Side-chain changes in a minibinder against a cupin protein

A binder at this site has to cover greasy and charged groups at once. The target, a cupin type-2 domain-containing protein from Actinomycetes, presents leucine and aromatic side chains on its strands, with glutamates nearby and a proline-rich loop carrying a pair of arginines. Burying the nonpolar parts is usually rewarding, but any polar group that loses its water in the process needs a new partner.

Target sequence: MEDQVWQPLVTVEGLPLTGGEGRFRLLETAESGLAYLIHYPAGVASPTHAHDHDSIVYVLSGRIRGTVDGVEAELEPGASILHPRGVDHHVEALTDSMWVEFKSPLPRRPPIA

Starting sequence of the 90-residue minibinder: HIIEEFADELKRVLERLKRAGVDDPDDVFYSAMEFLRDLRAEHKTEEARRFSNFMYNVLFRLASNRAGKTADDIIDEIKEAAEEMVRESR

The two are predicted to dock like this:
Amino acid sequence: MEDQVWQPLVTVEGLPLTGGEGRFRLLETAESGLAYLIHYPAGVASPTHAHDHDSIVYVLSGRIRGTVDGVEAELEPGASILHPRGVDHHVEALTDSMWVEFKSPLPRRPPIA
Amino acid sequence: HIIEEFADELKRVLERLKRAGVDDPDDVFYSAMEFLRDLRAEHKTEEARRFSNFMYNVLFRLASNRAGKTADDIIDEIKEAAEEMVRESR
């Protein structure tokens, strides 16, 4: 019952991905937030969006391009970035990439699907 | 049986939505997510963690398979999953 398996990731905040689809796996939940593992094949990107919770990204493998409020950075394994609540951000996988994403406070509805 | 109590509480929240005529699946997801947040705030136990993790996974699966489903369909599926967890926890 507590087994968590990879699920397709086709939307972020109700908006479709471009360049293909990803996968996610819910890792854990707590009173203050939740974490999931995300995998994007190379070329997959989320649309620019914002939400009412913070997200912290920690890259495990690959290389992603992150944009926060129009400011771009490339992230390699071990790098992290904050997506502050209310601030537009975007993620694109430059290579096959995997990262942990922590969201806090708990999202009010499924943030990815 | 505490898992059954959690499931009963969730079902009561969902029934209130149905009686109120809620017809937007996003409002159902919002209410279910809010219930699970409140449950974890009130109960610092392994059983609350297990129930909430199970139900978060149910909610995420339903969100990705929502095409063609009404709010009532989503409610019924959440209730059935909660009942399944109760059966499997015995």

The binder met the target with its second and third helices. All structures and outcomes here were computed, and nothing was measured at the bench. Each mutant of the binder was compared with the parent sequence, meaning the best design up to that point.

The first mutant changed phenylalanine 60 to tryptophan. In the third helix, Phe60 lay against the target's Phe24, Leu26, Pro110 and Pro111. Predicted affinity decreased, and the mutant could not be placed reliably on the target. The larger indole was probably too bulky for this space between strand and loop.

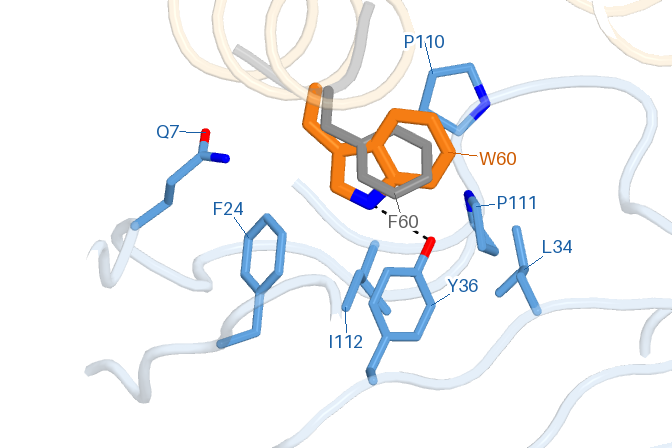
Phenylalanine 60 to tryptophan, with the old side chain gray, the new one orange, and target residues including Phe24, Tyr36 and Pro110 blue. These views use one predicted model apiece and draw its polar contacts as dashes; the text follows the consensus of the predictions, so the two can differ.

Phenylalanine 29 to glutamate replaced a second-helix ring that rested on the target's Pro110. This mutant was predicted to bind more weakly. Its arrangement on the target was uncertain, but a carboxylate would be a poor substitute for an aromatic face against proline.

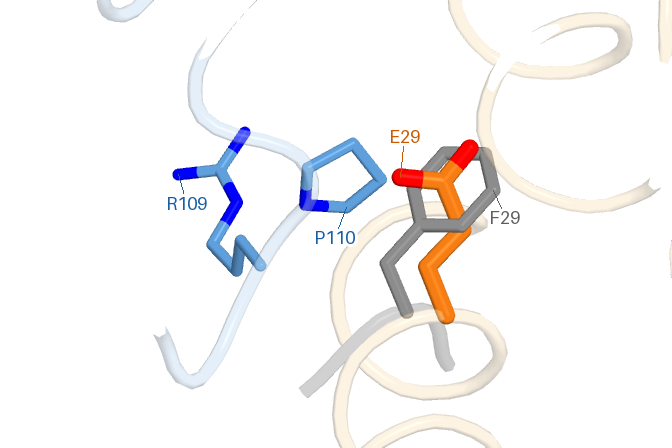
Phenylalanine 29 to glutamate, beside the target's Arg109 and Pro110.

Farther along that helix came arginine 40 to leucine. The arginine hydrogen-bonded to the target's Thr29, including its backbone, and touched Ala30. Predicted affinity was essentially unchanged, and the parent sequence stayed. Leucine lay against the target's Ala30 and Glu31. The binder's Arg49 and Asn53 lost polar bonds, while its Asp26 gained a backbone hydrogen bond with the target's Arg109, so gains and losses may have canceled.

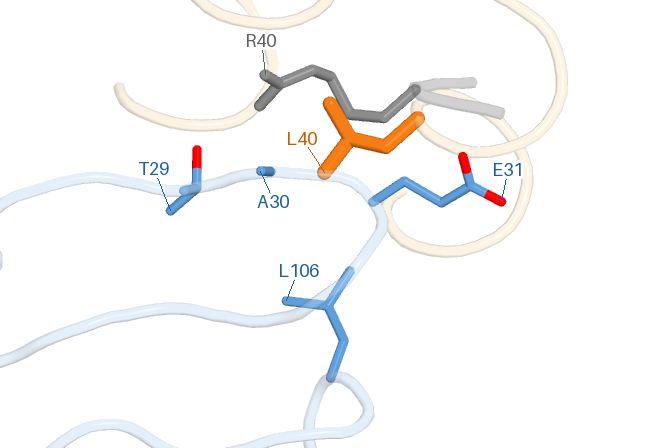
Arginine 40 to leucine, near the target's Thr29, Ala30 and Glu31.

Tyrosine 56 to leucine altered a third-helix residue that covered the target's Thr29. The change was computed to be unfavorable, and no dependable complex emerged. Leucine may have lacked the reach and flat surface of the ring.

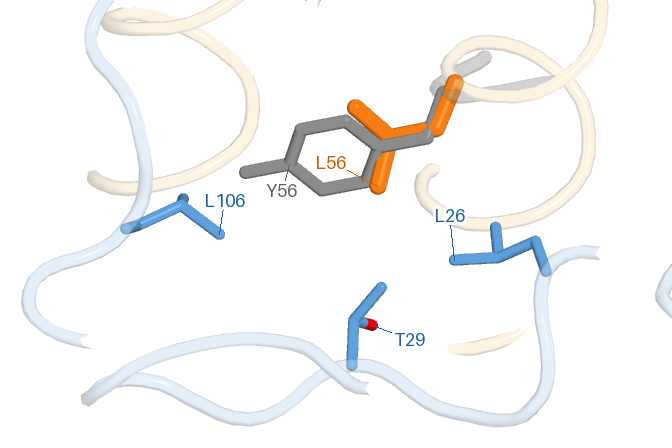
Tyrosine 56 to leucine, with the target's Leu26, Thr29 and Leu106.

Near the end of the third helix, serine 64 to methionine changed a residue touching the target's Ala113. Predicted affinity was lower. The new contacts could not be trusted, though a long side chain could plausibly crowd a spot where helix and loop come close.

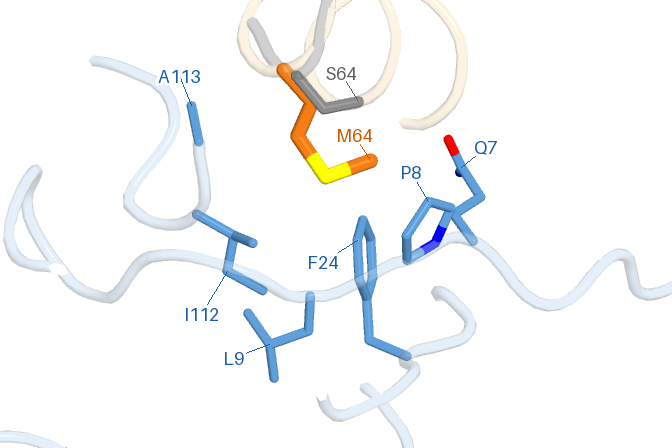
Serine 64 to methionine, near the target's Phe24, Ile112 and Ala113.

The next mutant combined methionine 33 to glutamate with alanine 41 to tyrosine, both in the second helix. Met33 lay along the target's loop from Pro107 to Pro110, whereas Ala41 only grazed the target's Glu31. Predicted affinity decreased sharply, leaving no well-defined binding mode. Burying a charge at position 33 was a likely cost, but the tyrosine may also have contributed.

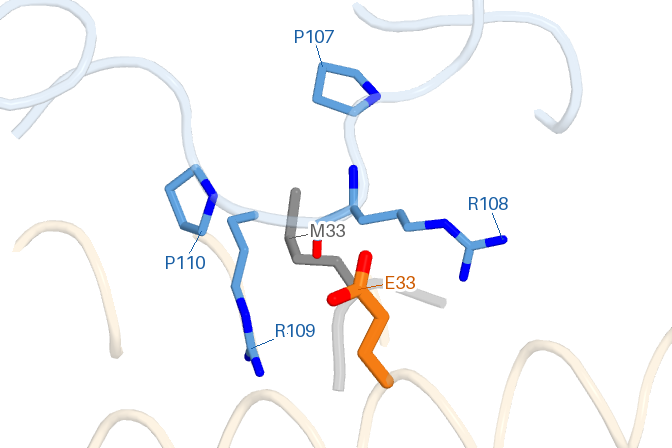
Methionine 33 to glutamate, against the target's Pro107, Arg108, Arg109 and Pro110.

Phenylalanine 29 to tyrosine was paired with tyrosine 56 to lysine, changing the rings on the target's Pro110 and Thr29, respectively. The pair was computed to be strongly unfavorable, and the binder's placement was unreliable. Losing the ring at 56 could have mattered, as with leucine, although the added hydroxyl at 29 was never tested alone.

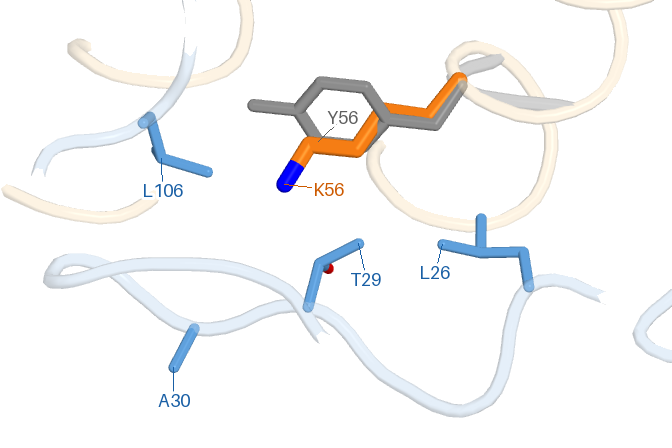
Tyrosine 56 to lysine, laid onto the earlier design's pose, near the target's Leu26, Thr29 and Leu106.

Methionine 33 to glutamine was a single change at the residue lining the target's Pro107 to Pro110. The mutant was predicted to bind more weakly and had no convincing docked structure. Glutamine is about as long as methionine, which suggested that this stretch of loop preferred a nonpolar partner.

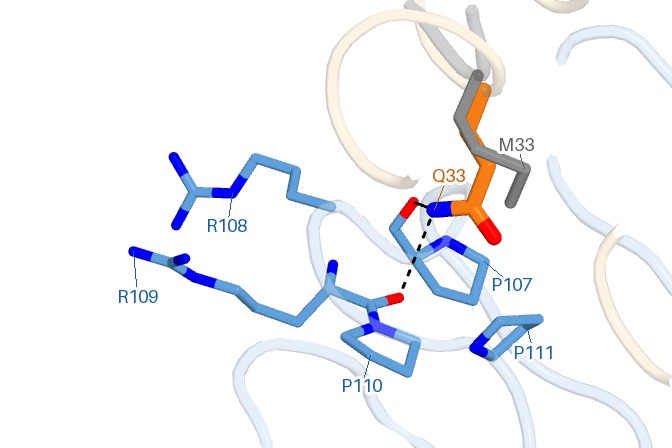
Methionine 33 to glutamine, along the target's loop from Pro107 to Pro111.

Tyrosine 30 to glutamate replaced a second-helix ring that leaned on the target's Arg108. Predicted affinity increased, and this mutant became the parent sequence. Glu30 kept that contact and formed salt bridges with the target's Arg108 and Arg109, and the binder's Asp26 and Asp27 also paired with Arg109. An acidic patch facing the arginines apparently outweighed some packing lost by the binder's Met33 and Arg40.

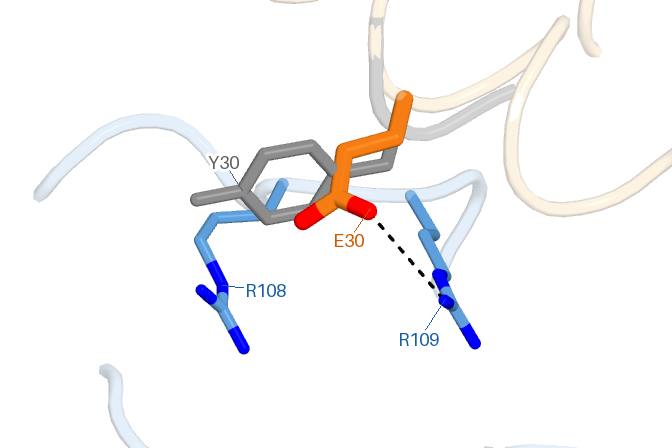
Tyrosine 30 to glutamate, facing the target's Arg108 and Arg109.

Aspartate 26 to glutamate, in the second helix, came with asparagine 53 to tyrosine, in the third. Asp26 formed a salt bridge with the target's Arg109, and Asn53 hydrogen-bonded to the target's Glu28 and Thr29. The mutant was predicted to bind more tightly, so both changes were carried forward. Glu26 touched Arg109 without the bridge. Tyr53 lay on the target's Leu26 and hydrogen-bonded to its backbone, while the binder's Tyr56 reached the target's Leu34. Better coverage of the strands was a plausible reason, though the two changes were not separated.

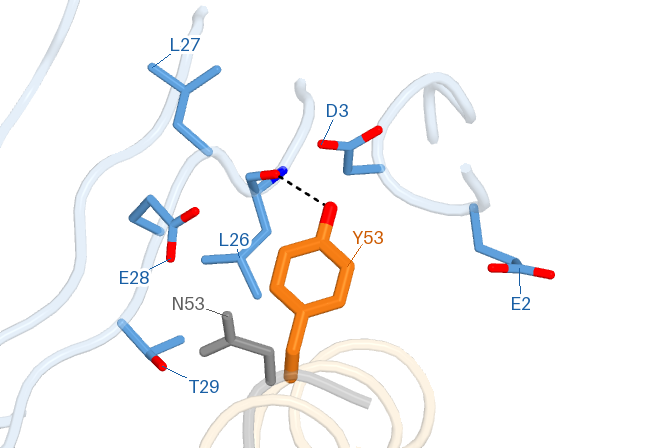
Asparagine 53 to tyrosine, with the target's Leu26, Glu28 and Thr29.

Phenylalanine 60 to histidine changed a ring that now sat among the target's Phe24, Leu26, Tyr36 and Pro110. This was computed to be favorable, and histidine joined the parent sequence. On the target, His60 traded Leu26 for Ile112, kept the other neighbors and hydrogen-bonded to Tyr36. A compact ring able to satisfy that hydroxyl seemed to suit the pocket, even though the binder's Asp27 lost its salt bridge.

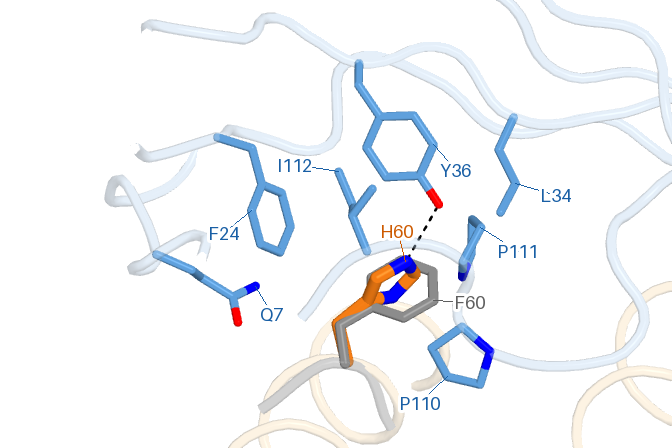
Phenylalanine 60 to histidine, among the target's Phe24, Tyr36, Pro110 and Ile112.

Histidine 60 to leucine put an aliphatic group where the imidazole bonded to the target's Tyr36 and touched its Phe24, Pro110 and Ile112. Predicted affinity was much lower, with no trustworthy geometry for the complex. Leucine offers neither a flat ring nor a side-chain hydrogen bond, and both losses may have counted.

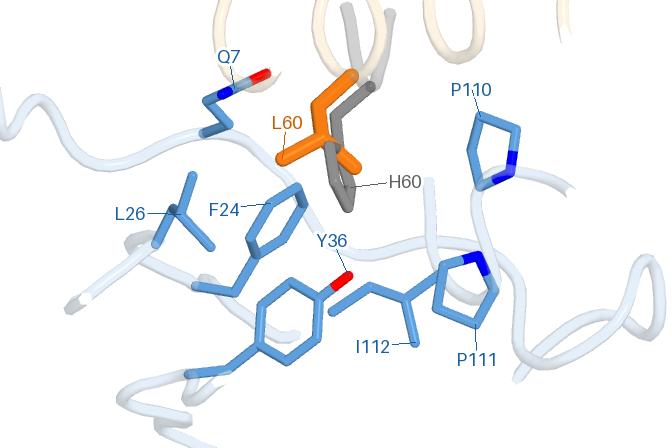
Histidine 60 to leucine, near the target's Phe24, Tyr36 and Pro110.

Next door, leucine 59 to alanine shortened a residue that only brushed the target's Pro110. The mutant was predicted to bind far more weakly. Alanine made the same marginal contact, so the contacts did not explain the result. Perhaps Leu59 supported the packing of the binder's own helices.

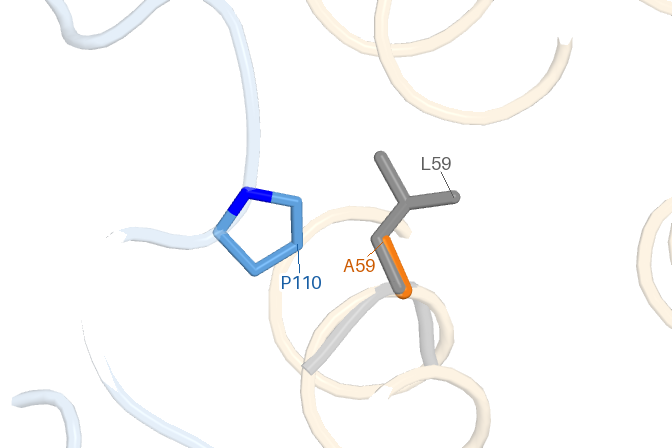
Leucine 59 to alanine, beside the target's Pro110.

Methionine 33 to isoleucine introduced branching where the binder met the target's Arg108, Arg109 and Pro110. Predicted affinity decreased. Isoleucine touched the same residues, leaving no obvious cause, although the flexible, unbranched methionine may have followed the loop more closely.

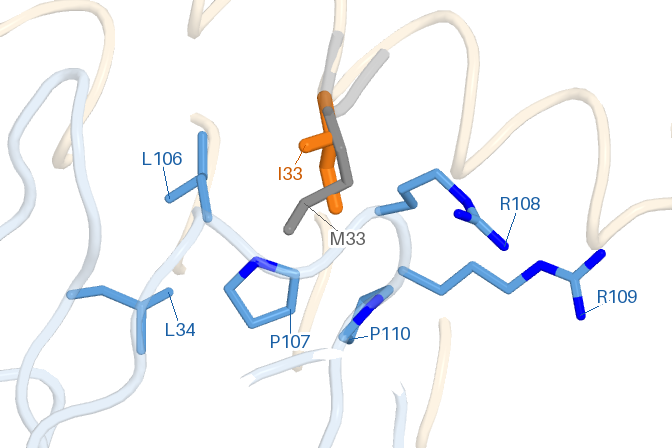
Methionine 33 to isoleucine, against the target's Arg108, Arg109 and Pro110.

Histidine 60 to methionine placed a flexible chain where the ring engaged the target's Phe24, Tyr36, Pro110 and Ile112. The change was computed to be highly unfavorable. Methionine touched the target's Phe24, Leu26 and Tyr36, but lost the hydrogen bond and the loop contacts. As with leucine, hydrophobicity alone appeared insufficient here.

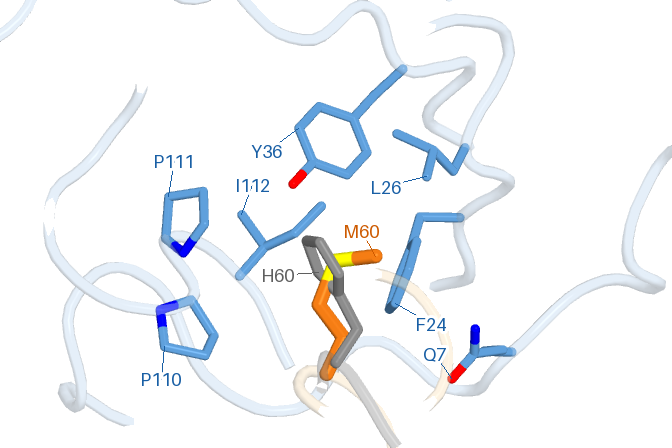
Histidine 60 to methionine, with the target's Phe24, Leu26, Tyr36 and Pro110.

Glutamate 26 to aspartate, a return to the starting residue, was combined with lysine 44 to asparagine in the loop between the binding helices. In the current parent sequence, Glu26 did form a salt bridge with the target's Arg109, and Lys44 formed one with the target's Glu31. Predicted affinity was higher, and both changes were kept. Asp26 preserved its bridge, Asn44 made no lasting contact, and the binder's Met33 regained the target's Pro107. The shorter acid may have let the target's loop settle better, but neither change could be credited alone.

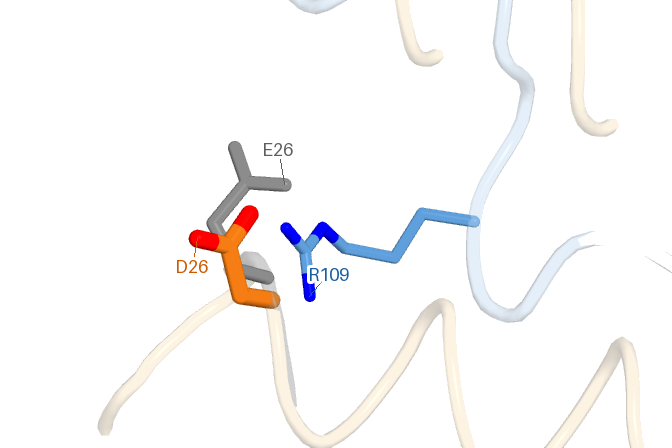
Glutamate 26 to aspartate, facing the target's Arg109.

Methionine 33 to valine was made together with alanine 63 to isoleucine. Met33 spanned the target's Pro107 to Pro110, and Ala63 touched that same Pro110 from the third helix. Predicted affinity decreased greatly. Val33 reached only the target's Leu106 and Arg108, Ile63 added the target's Ala113, and the binder's Phe29, Arg40 and Ser64 each lost packing. Shrinking one side chain while enlarging the other may have displaced the loop.

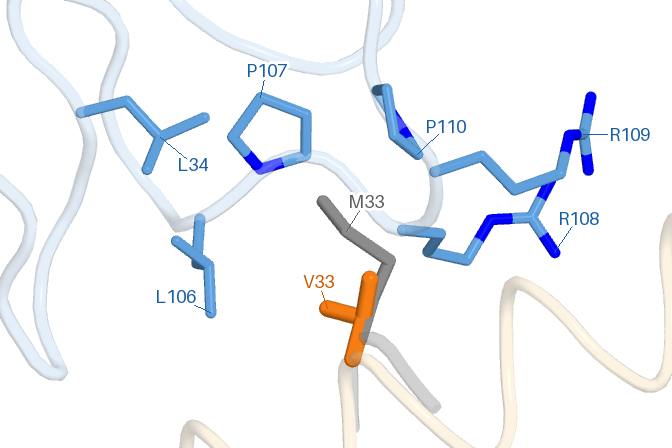
Methionine 33 to valine, near the target's Leu106, Arg108 and Pro110.

Glutamate 30 to leucine replaced the acid paired with the target's Arg108 and Arg109. This mutant was predicted to bind more weakly. Leucine touched only Arg108, as the original tyrosine had, supporting the idea that charge was what distinguished glutamate here.

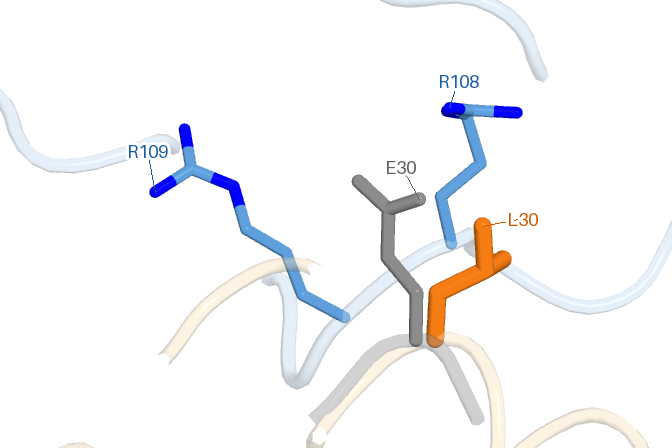
Glutamate 30 to leucine, beside the target's Arg108 and Arg109.

Aspartate 26 to tryptophan accompanied tyrosine 53 to phenylalanine. Asp26 paired with the target's Arg109, while Tyr53 touched the target's Gln4 and Leu26 and bonded to the latter's backbone. Predicted affinity was lower. The new rings still lay on Arg109 and Leu26, respectively, but both polar bonds were gone, as was the bridge from the binder's Arg49 to the target's Glu28. Those losses probably mattered, in unknown proportions.

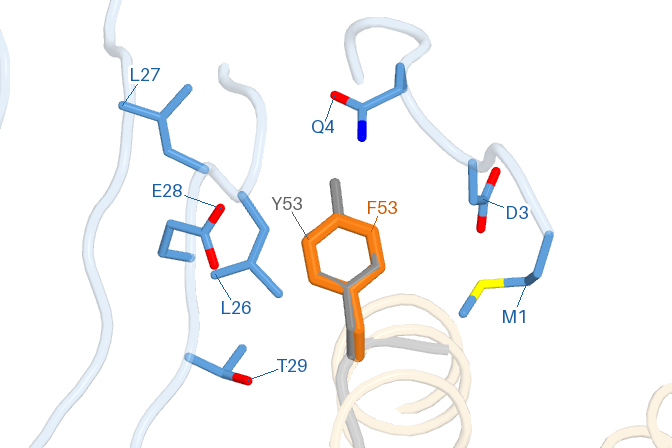
Tyrosine 53 to phenylalanine, near the target's Gln4, Leu26 and Glu28.

The best design of the series carried tyrosine 30 to glutamate, lysine 44 to asparagine, asparagine 53 to tyrosine and phenylalanine 60 to histidine. Its predicted affinity was far higher than that of the start, and its interface was modelled with confidence.

Final sequence: HIIEEFADELKRVLERLKRAGVDDPDDVFESAMEFLRDLRAEHNTEEARRFSYFMYNVLHRLASNRAGKTADDIIDEIKEAAEEMVRESR

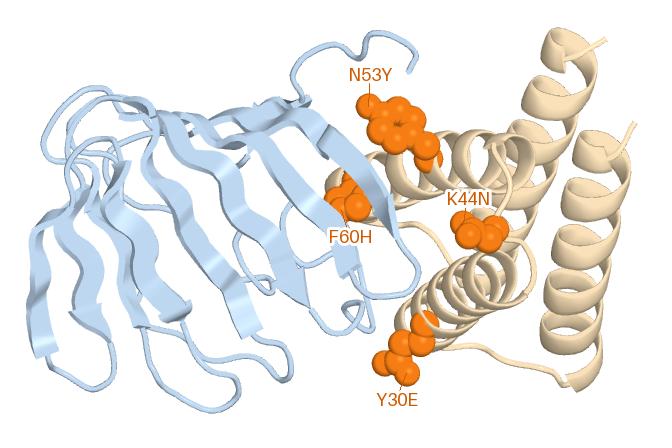
The whole final complex, with the target pale blue, the binder pale orange, and side chains that differ from the start as orange spheres.

Against this target, the predictions favored a second helix that matched the arginine-bearing loop in both charge and shape. That meant glutamate at binder position 30 and, less certainly, aspartate at 26 for the target's Arg108 and Arg109, with phenylalanine at 29 and an unbranched, nonpolar methionine at 33 against the prolines. On the third helix they favored histidine at 60, bonded to the target's Tyr36, along with tyrosine at 56, leucine at 59 and a small residue at 64. Tyrosine at 53 and alanine at 63 had support only from paired changes.

The binder's Arg40 could give way to leucine, and the best design managed without the salt bridge from Lys44. What the predictions argued against was a polar or branched residue at 33, a charge at 29, loss of the ring at 56, trimming at 59, an oversized or aliphatic side chain at 60, and added bulk where the third helix approached the target's Ala113.